Minibinder design against a bacterial cupin domain-containing protein

A phenylalanine on a loop of the target, a bacterial cupin domain-containing protein, marks the site where a 63-residue minibinder rests its first helix. Around it lie other aromatic side chains, glutamines and acidic residues.

The target sequence, possibly one domain of the protein: MNTYLTPYDPNKQFSTPERCTINELLNHAGDSQCSIARAAVAPGICTQLHALKNTIERYIILSGQGRVFINHEAPEEVSALDSISIPADVAQKIENTGQTELVFLCICTPRFEQKNYYTLEEE

The starting binder: QTREERLRKLKRKYRIAKFFYQWNKNQAEEPDISEEEREEYEEEARKNYRAKKRYERQIKALQ

The two are predicted to dock like this:
Amino acid sequence: MNTYLTPYDPNKQFSTPERCTINELLNHAGDSQCSIARAAVAPGICTQLHALKNTIERYIILSGQGRVFINHEAPEEVSALDSISIPADVAQKIENTGQTELVFLCICTPRFEQKNYYTLEEE
Amino acid sequence: QTREERLRKLKRKYRIAKFFYQWNKNQAEEPDISEEEREEYEEEARKNYRAKKRYERQIKALQ
């Protein structure tokens, strides 16, 4: 099959217990250099503090209001069309500070894989 | 370590295991992956499922 299209598939969406949803728009072994996910975060929810080994993650904000925490630096307020580039192995999390869903794309180079994810919360 | 602190950490670990259980299942279902790749994703899904259930039991024990 020769196609350059990955159709949106809402059946691949999954939720975290804290009302964050993830839908991977593009992430498969045949295209290993990049992955793209849509994330939606409910008001007042903050994502898990984590880092990605050897992987740059970019957030592209689509709607809503948020606060991004990168490494130990002062947090930054973000809103629609802001882009955030997080270097490999750098601590990251983002909080929805608004009253509507915070929706953003997560773009990883190389593609997101579990083996590269590690939490920075105390065990 | 307080009971509340332990419960918070267990809930976090539960969420991560649940996330990667689903993530690996989705990866195993991608078209055009090799049988070896499918088996690897299924094994990781099983590991995450077992971890998820383990944390769930520990959470119930503390509540």

That phenylalanine is target Phe112, and at the start it meets binder Phe19, Phe20 and Trp23. Every structure here is computed, as is every effect on binding; nothing is measured. Each round applies its changes to the running best, initially the starting binder.

Round 1 makes p.Glu30Gln in the binder's loop, where the glutamate forms a salt bridge with target Lys12 and lies against target His28. Predicted binding is essentially unchanged, and the change is dropped. Gln30 keeps the His28 contact and trades the salt bridge for a hydrogen bond to the backbone of target Ala29, which may offset the loss.

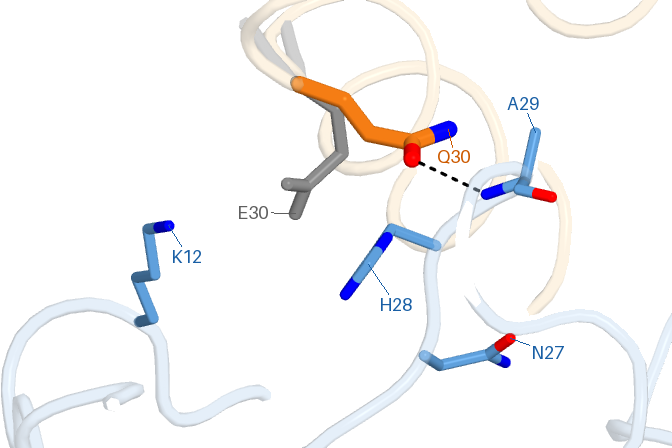
The change p.Glu30Gln, with the old side chain in gray, the new one in orange, and target Lys12, Asn27, His28 and Ala29 in blue. Throughout, dashed lines are the polar contacts of just the one model drawn; some don't hold up in repeat predictions, and the text doesn't count them.

Round 2 pairs p.Arg12Ser with p.Phe20His in the first helix. Arg12 rests on target Gln48 and Glu121 and hydrogen-bonds to the backbone of Glu122, while Phe20 sits against target Phe112, Gln114 and Tyr117. The variant is a poorer predicted binder. Ser12 only grazes Gln48, His20 retains just Gln114, and the salt bridges from binder Lys13 and Arg15 disappear. Both replacements cover less of the target, so either could be responsible.

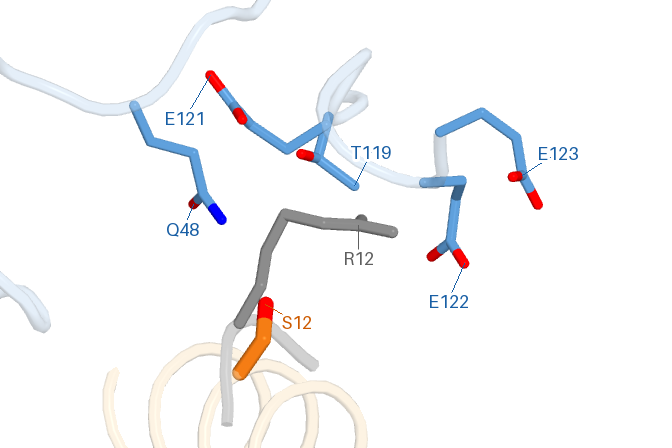
The change p.Arg12Ser beside target Gln48, Thr119, Glu121, Glu122 and Glu123.

Round 3 combines p.Lys13Arg in the first helix with p.Tyr41Phe in the second. Lys13 forms a salt bridge with target Glu123, and Tyr41 hydrogen-bonds to target Arg111. The calculation disfavors the pair. Arg13 keeps the charge but finds no lasting partner, and Phe41, lacking the hydroxyl, hardly reaches Arg111. Losing one or both polar links probably explains the result.

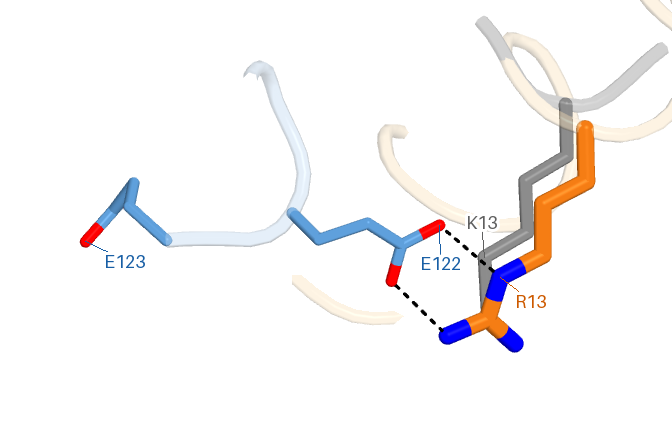
The change p.Lys13Arg near target Glu122 and Glu123.

Round 4 tries p.Gln27Arg toward the end of the first helix, where the glutamine hydrogen-bonds to target Arg111 and the backbone of target Asn27. Predicted binding is stronger, and this design becomes the running best. Arg27 keeps the backbone bond and also lies along Asn27, while binder Trp23 settles against target Glu24. This closer fit may outweigh the contacts that binder Arg12 and Lys13 lose with the target's acidic tail.

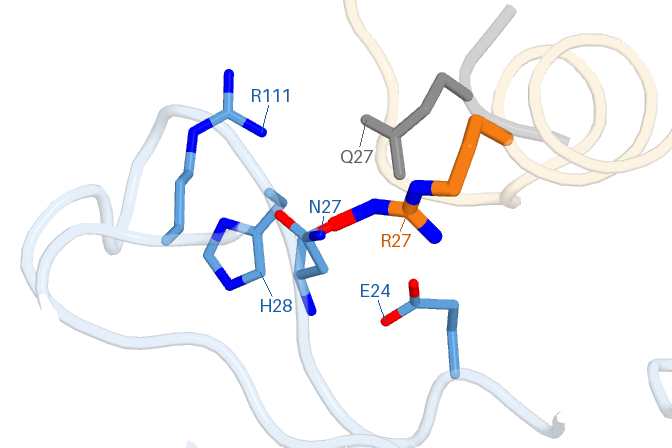
The change p.Gln27Arg with target Glu24, Asn27, His28 and Arg111.

Round 5 introduces p.Phe20Gln and p.Asn48Asp. Phe20 lies against target Phe112, Gln114 and Tyr117, and Asn48, on the second helix, hydrogen-bonds to that same Gln114. The changes are predicted to impair binding severely. The binder cannot be placed reliably, so its new contacts are unknown. Plausibly, glutamine is too polar to replace the ring, and aspartate cannot donate a hydrogen bond as asparagine can.

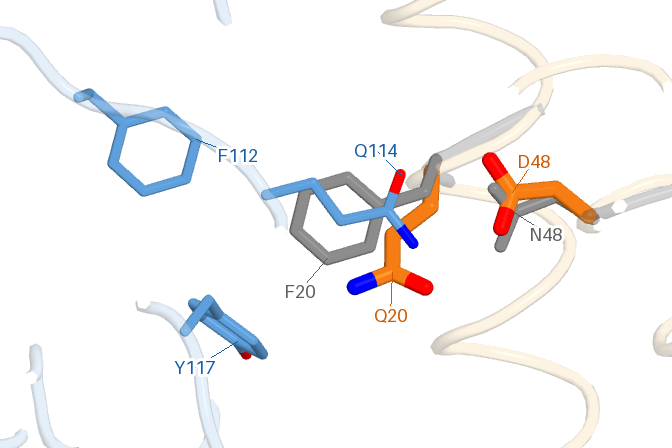
The changes p.Phe20Gln and p.Asn48Asp laid onto the earlier design's pose, with target Phe112, Gln114 and Tyr117.

Round 6 makes p.Phe20Leu alone, replacing the ring that meets target Phe112, Gln114 and Tyr117. The result is a far poorer predicted binder, with no dependable position on the target. Since leucine is also hydrophobic, the size and flat face of phenylalanine seem to matter beside the target's aromatic residues.

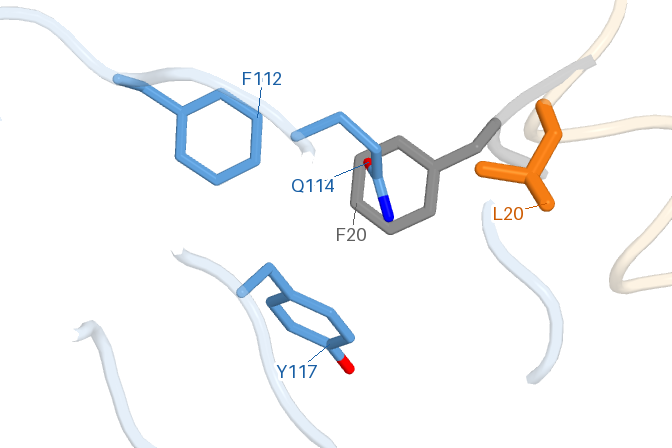
The change p.Phe20Leu with target Phe112, Gln114 and Tyr117.

Round 7 brings p.Gln22Trp and p.Arg27Asn to the first helix. Gln22 leans on target Phe14, and Arg27 touches target Asn27 and bonds to its backbone. Predicted binding is much weaker, and the arrangement of the complex is uncertain. Tryptophan may be too bulky beside Phe14, or asparagine too short to reach the target backbone; the round does not separate them.

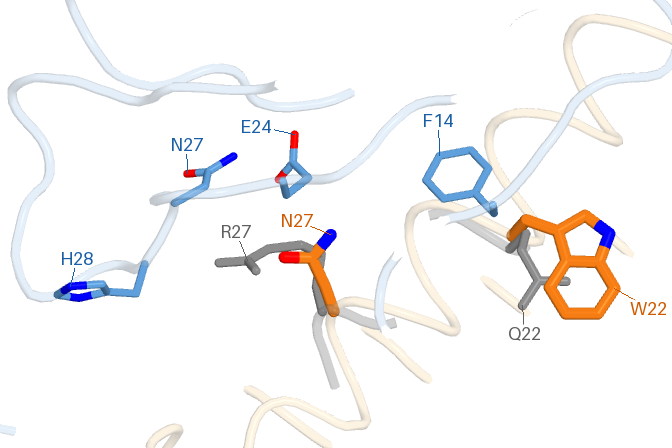
The changes p.Arg27Asn and p.Gln22Trp with target Phe14, Glu24, Asn27 and His28.

Round 8 couples p.Glu30Ser in the loop with p.Glu44Arg in the second helix. Glu30 pairs with target Lys12, and Glu44 just brushes target Gln114. The calculation has no clear preference, so the running best stands. Ser30 makes only faint contact with Lys12, Arg44 remains marginal, and binder Asn26 gains contact with target Phe14. The loop's salt bridge again looks dispensable.

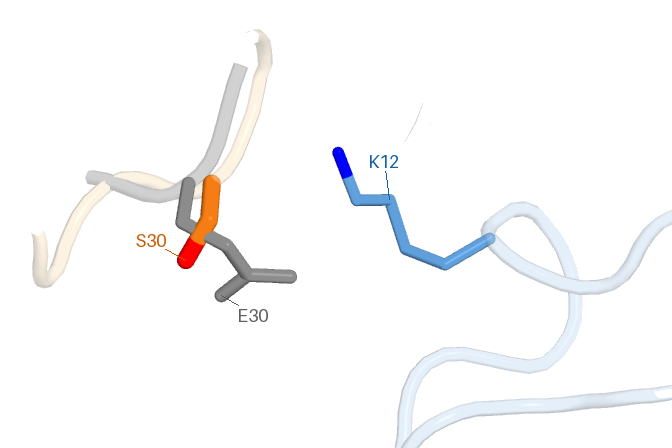
The change p.Glu30Ser beside target Lys12.

Round 9 tests p.Arg15Tyr in the first helix, where the arginine lies over target Pro17 and Glu18. This is predicted to impair binding. Tyr15 touches the same residues, but binder Phe19, Trp23 and Arg27 lose packing against target Thr16, Phe14 and Asn27, respectively, and binder Glu5 approaches the like charge of target Glu122. Despite some new contacts with the target's tail, a rigid, neutral ring may seat the helix less well than a flexible, positive side chain near Glu18.

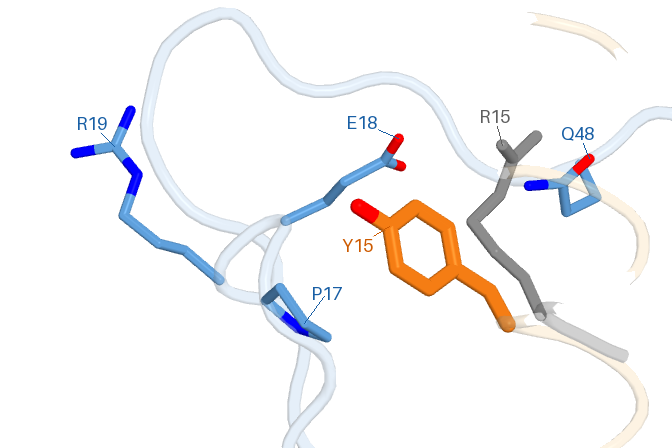
The change p.Arg15Tyr with target Pro17, Glu18, Arg19 and Gln48.

Round 10 makes p.Phe20Asn, again at the ring facing target Phe112, Gln114 and Tyr117. The calculation strongly disfavors it and yields no trustworthy placement. A small polar amide presumably cannot supply the broad nonpolar surface that this patch accepts.

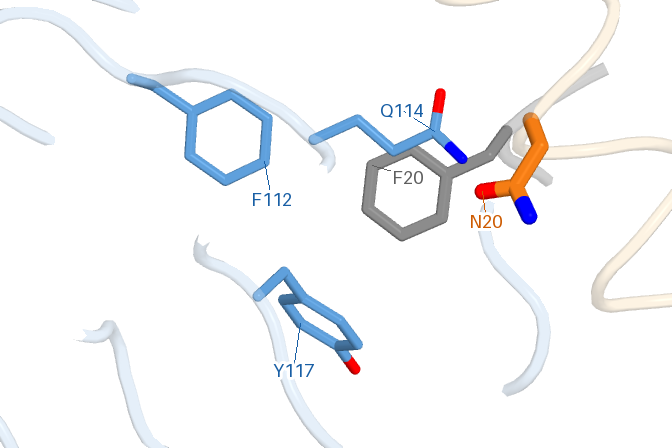
The change p.Phe20Asn with target Phe112, Gln114 and Tyr117.

Round 11 applies p.Lys18Tyr to a first-helix lysine that has no consistent contact with the target. The variant is a better predicted binder and takes over as the running best. Tyr18 rests on target Pro17, and new hydrogen bonds join binder Arg15 to target Gln48 and binder Gln22 to the backbone of target Ser15. The benefit may come from reaching the proline, from removing the lysine's charge, or from those neighboring adjustments.

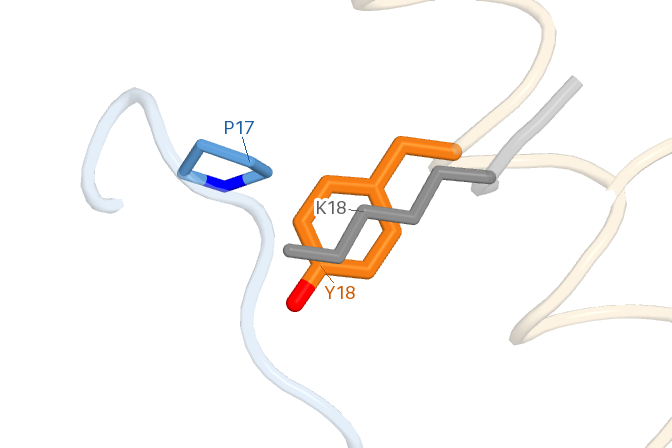
The change p.Lys18Tyr beside target Pro17.

Round 12 alters adjacent residues with p.Phe19Ile and p.Phe20Tyr. Phe19 contacts target Phe14 and Ile22, and Phe20 contacts target Phe112, Gln114 and Tyr117. Predicted binding is far weaker, leaving no reliable complex to inspect. Branched isoleucine may fill the space of a ring poorly, and tyrosine's hydroxyl may not fit at position 20, but neither change is tested alone.

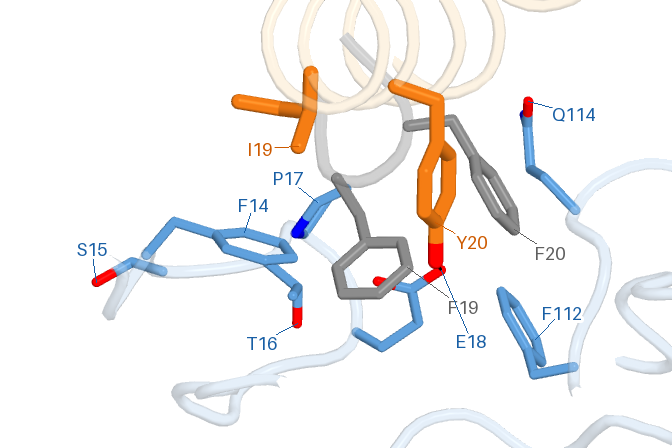
The changes p.Phe20Tyr and p.Phe19Ile with target Phe14 through Glu18, Phe112 and Gln114.

Round 13 joins p.Phe20Leu to p.Glu44Phe. Phe20 occupies its patch on target Phe112, Gln114 and Tyr117, while Glu44 skims Gln114. The pair is predicted to impair binding greatly, and the binder's position is unresolved. This resembles the leucine change alone, suggesting that a ring on the second helix does not make up for the one removed from the first.

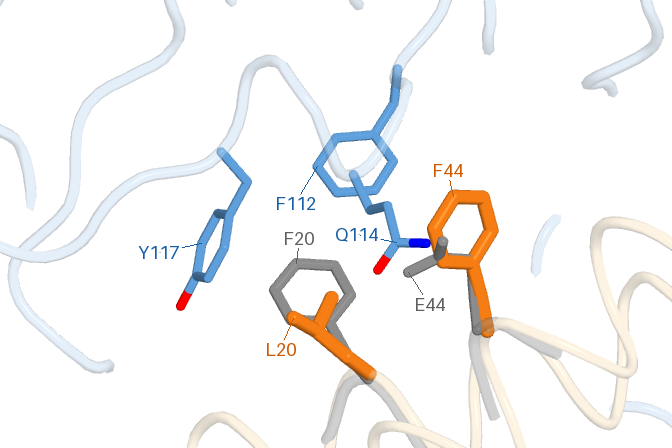
The changes p.Phe20Leu and p.Glu44Phe with target Phe112, Gln114 and Tyr117.

Round 14 tries p.Tyr18Asp, replacing the tyrosine that rests on target Pro17. Predicted binding stays about level, and the running best keeps Tyr18. Asp18 still contacts Pro17. The gain in round 11 therefore probably does not depend on an aromatic ring: tyrosine and aspartate both reach the proline, and both lack lysine's positive charge.

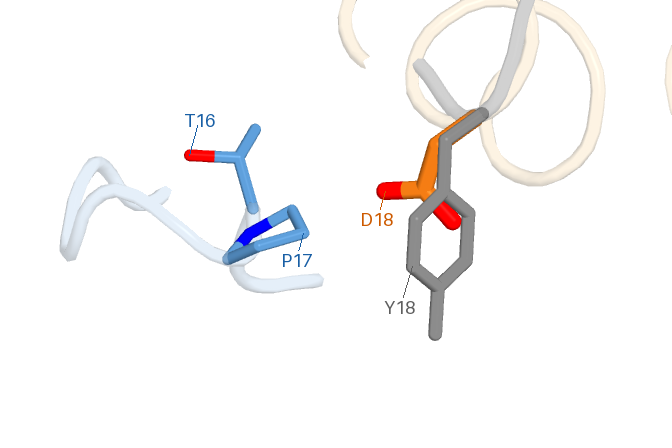
The change p.Tyr18Asp near target Thr16 and Pro17.

Round 15 makes p.Ile16Thr and p.Gln22Leu in the first helix. Ile16 sits against target Gln48 and Thr119, while Gln22 touches target Phe14 and bonds to the backbone of target Ser15. The calculation favors the pair, and both enter the running best. Thr16 hydrogen-bonds to Gln48 and contacts target Tyr117 and Thr119, and Leu22 stays on Phe14 without the backbone bond. Binder Arg12 gains a hydrogen bond to Thr119, though binder Arg15 loses a salt bridge with target Glu18. A hydroxyl plausibly suits the polar surroundings of position 16, and leucine the face of Phe14, but the credit cannot be divided.

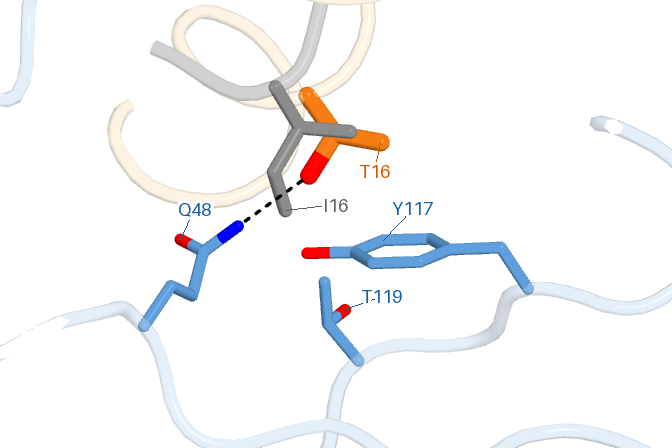
The change p.Ile16Thr with target Gln48, Tyr117 and Thr119.

Round 16 uses p.Glu30Asp to shorten the loop residue that forms a salt bridge with target Lys12. The variant is a comparable predicted binder and is not kept. Asp30 scarcely reaches the lysine, further evidence that this charge pair contributes little.

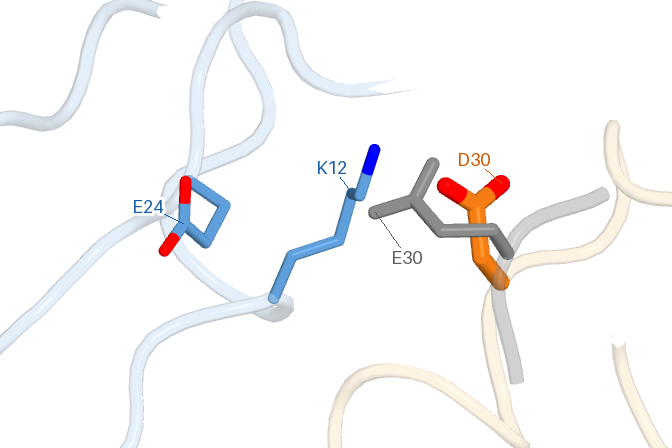
The change p.Glu30Asp near target Lys12 and Glu24.

Round 17 combines p.Phe20Leu and p.Glu30Gln, at the ring on target Phe112, Gln114 and Tyr117 and the glutamate paired with target Lys12. Predicted binding is weaker. Leu20 reaches Gln114 and Tyr117 but misses Phe112, Gln30 only brushes Lys12, and binder Arg12 and Arg15 lose their hydrogen bonds to the target. Leucine is the likelier cause, since p.Glu30Gln alone makes little difference in round 1. The penalty is milder than in round 6, perhaps because the changes adopted since then help hold the helix in place.

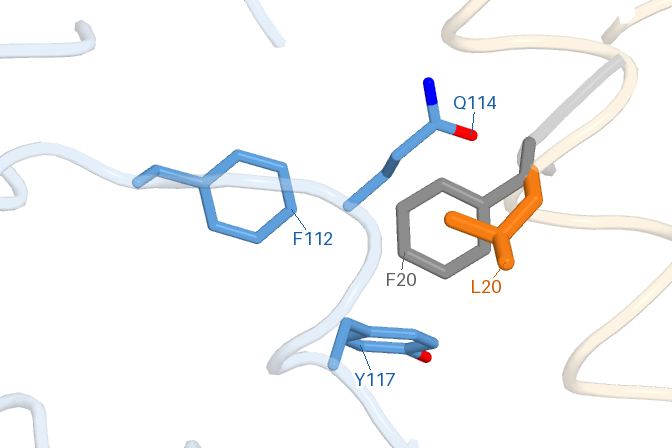
The change p.Phe20Leu beside target Phe112, Gln114 and Tyr117.

Round 18 makes p.Arg57Lys on the second helix, where the arginine has no persistent target contact. The change is neither favored nor disfavored by the calculation, and the running best remains. Lys57 also stays clear of the target, which probably explains the result. A salt bridge from binder Lys9 to target Glu121 disappears without evident cost.

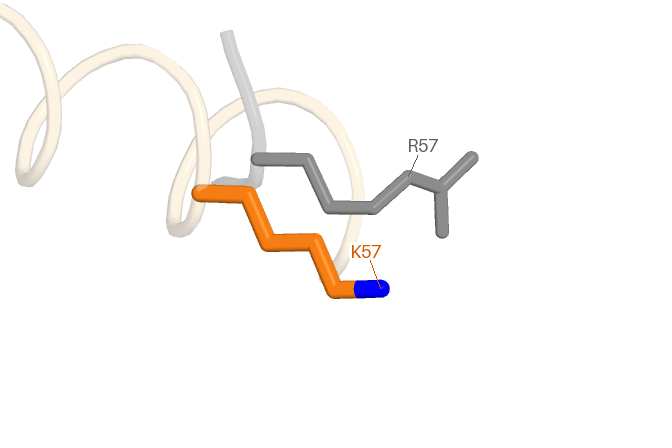
The change p.Arg57Lys, with no target residue close enough to be drawn.

The best design overall comes from round 15 and carries p.Ile16Thr, p.Lys18Tyr, p.Gln22Leu and p.Gln27Arg. It is a far better predicted binder than the start, and its interface is modelled with confidence.

Its sequence: QTREERLRKLKRKYRTAYFFYLWNKNRAEEPDISEEEREEYEEEARKNYRAKKRYERQIKALQ

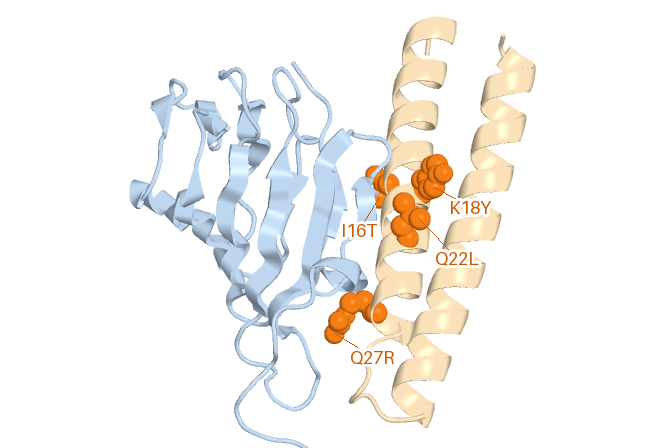
The whole final complex, with the target in pale blue, the binder in pale orange and the side chains that differ from the start as orange spheres.

Against this target, the predictions favor a helix with an aromatic center. The clearest preference is for binder Phe20 against target Phe112, Gln114 and Tyr117. Binder Phe19 and Trp23 extend the packing to target Phe14, although neither is changed in isolation. Around this center, the calculation favors Arg27 reaching the backbone of target Asn27, and the combination of a small polar Thr16 by target Gln48 with a nonpolar Leu22 on target Phe14. At binder position 18, tyrosine and aspartate serve about equally against target Pro17. Binder positions 30, 44 and 57 appear to offer little leverage.

The predictions argue against leucine or a polar amide at binder position 20 and against tyrosine in place of Arg15. They also disfavor the paired changes p.Arg12Ser with p.Phe20His, p.Lys13Arg with p.Tyr41Phe, p.Gln22Trp with p.Arg27Asn, and p.Phe19Ile with p.Phe20Tyr. The favored designs keep the central rings intact and adjust the packing and hydrogen bonds beside them.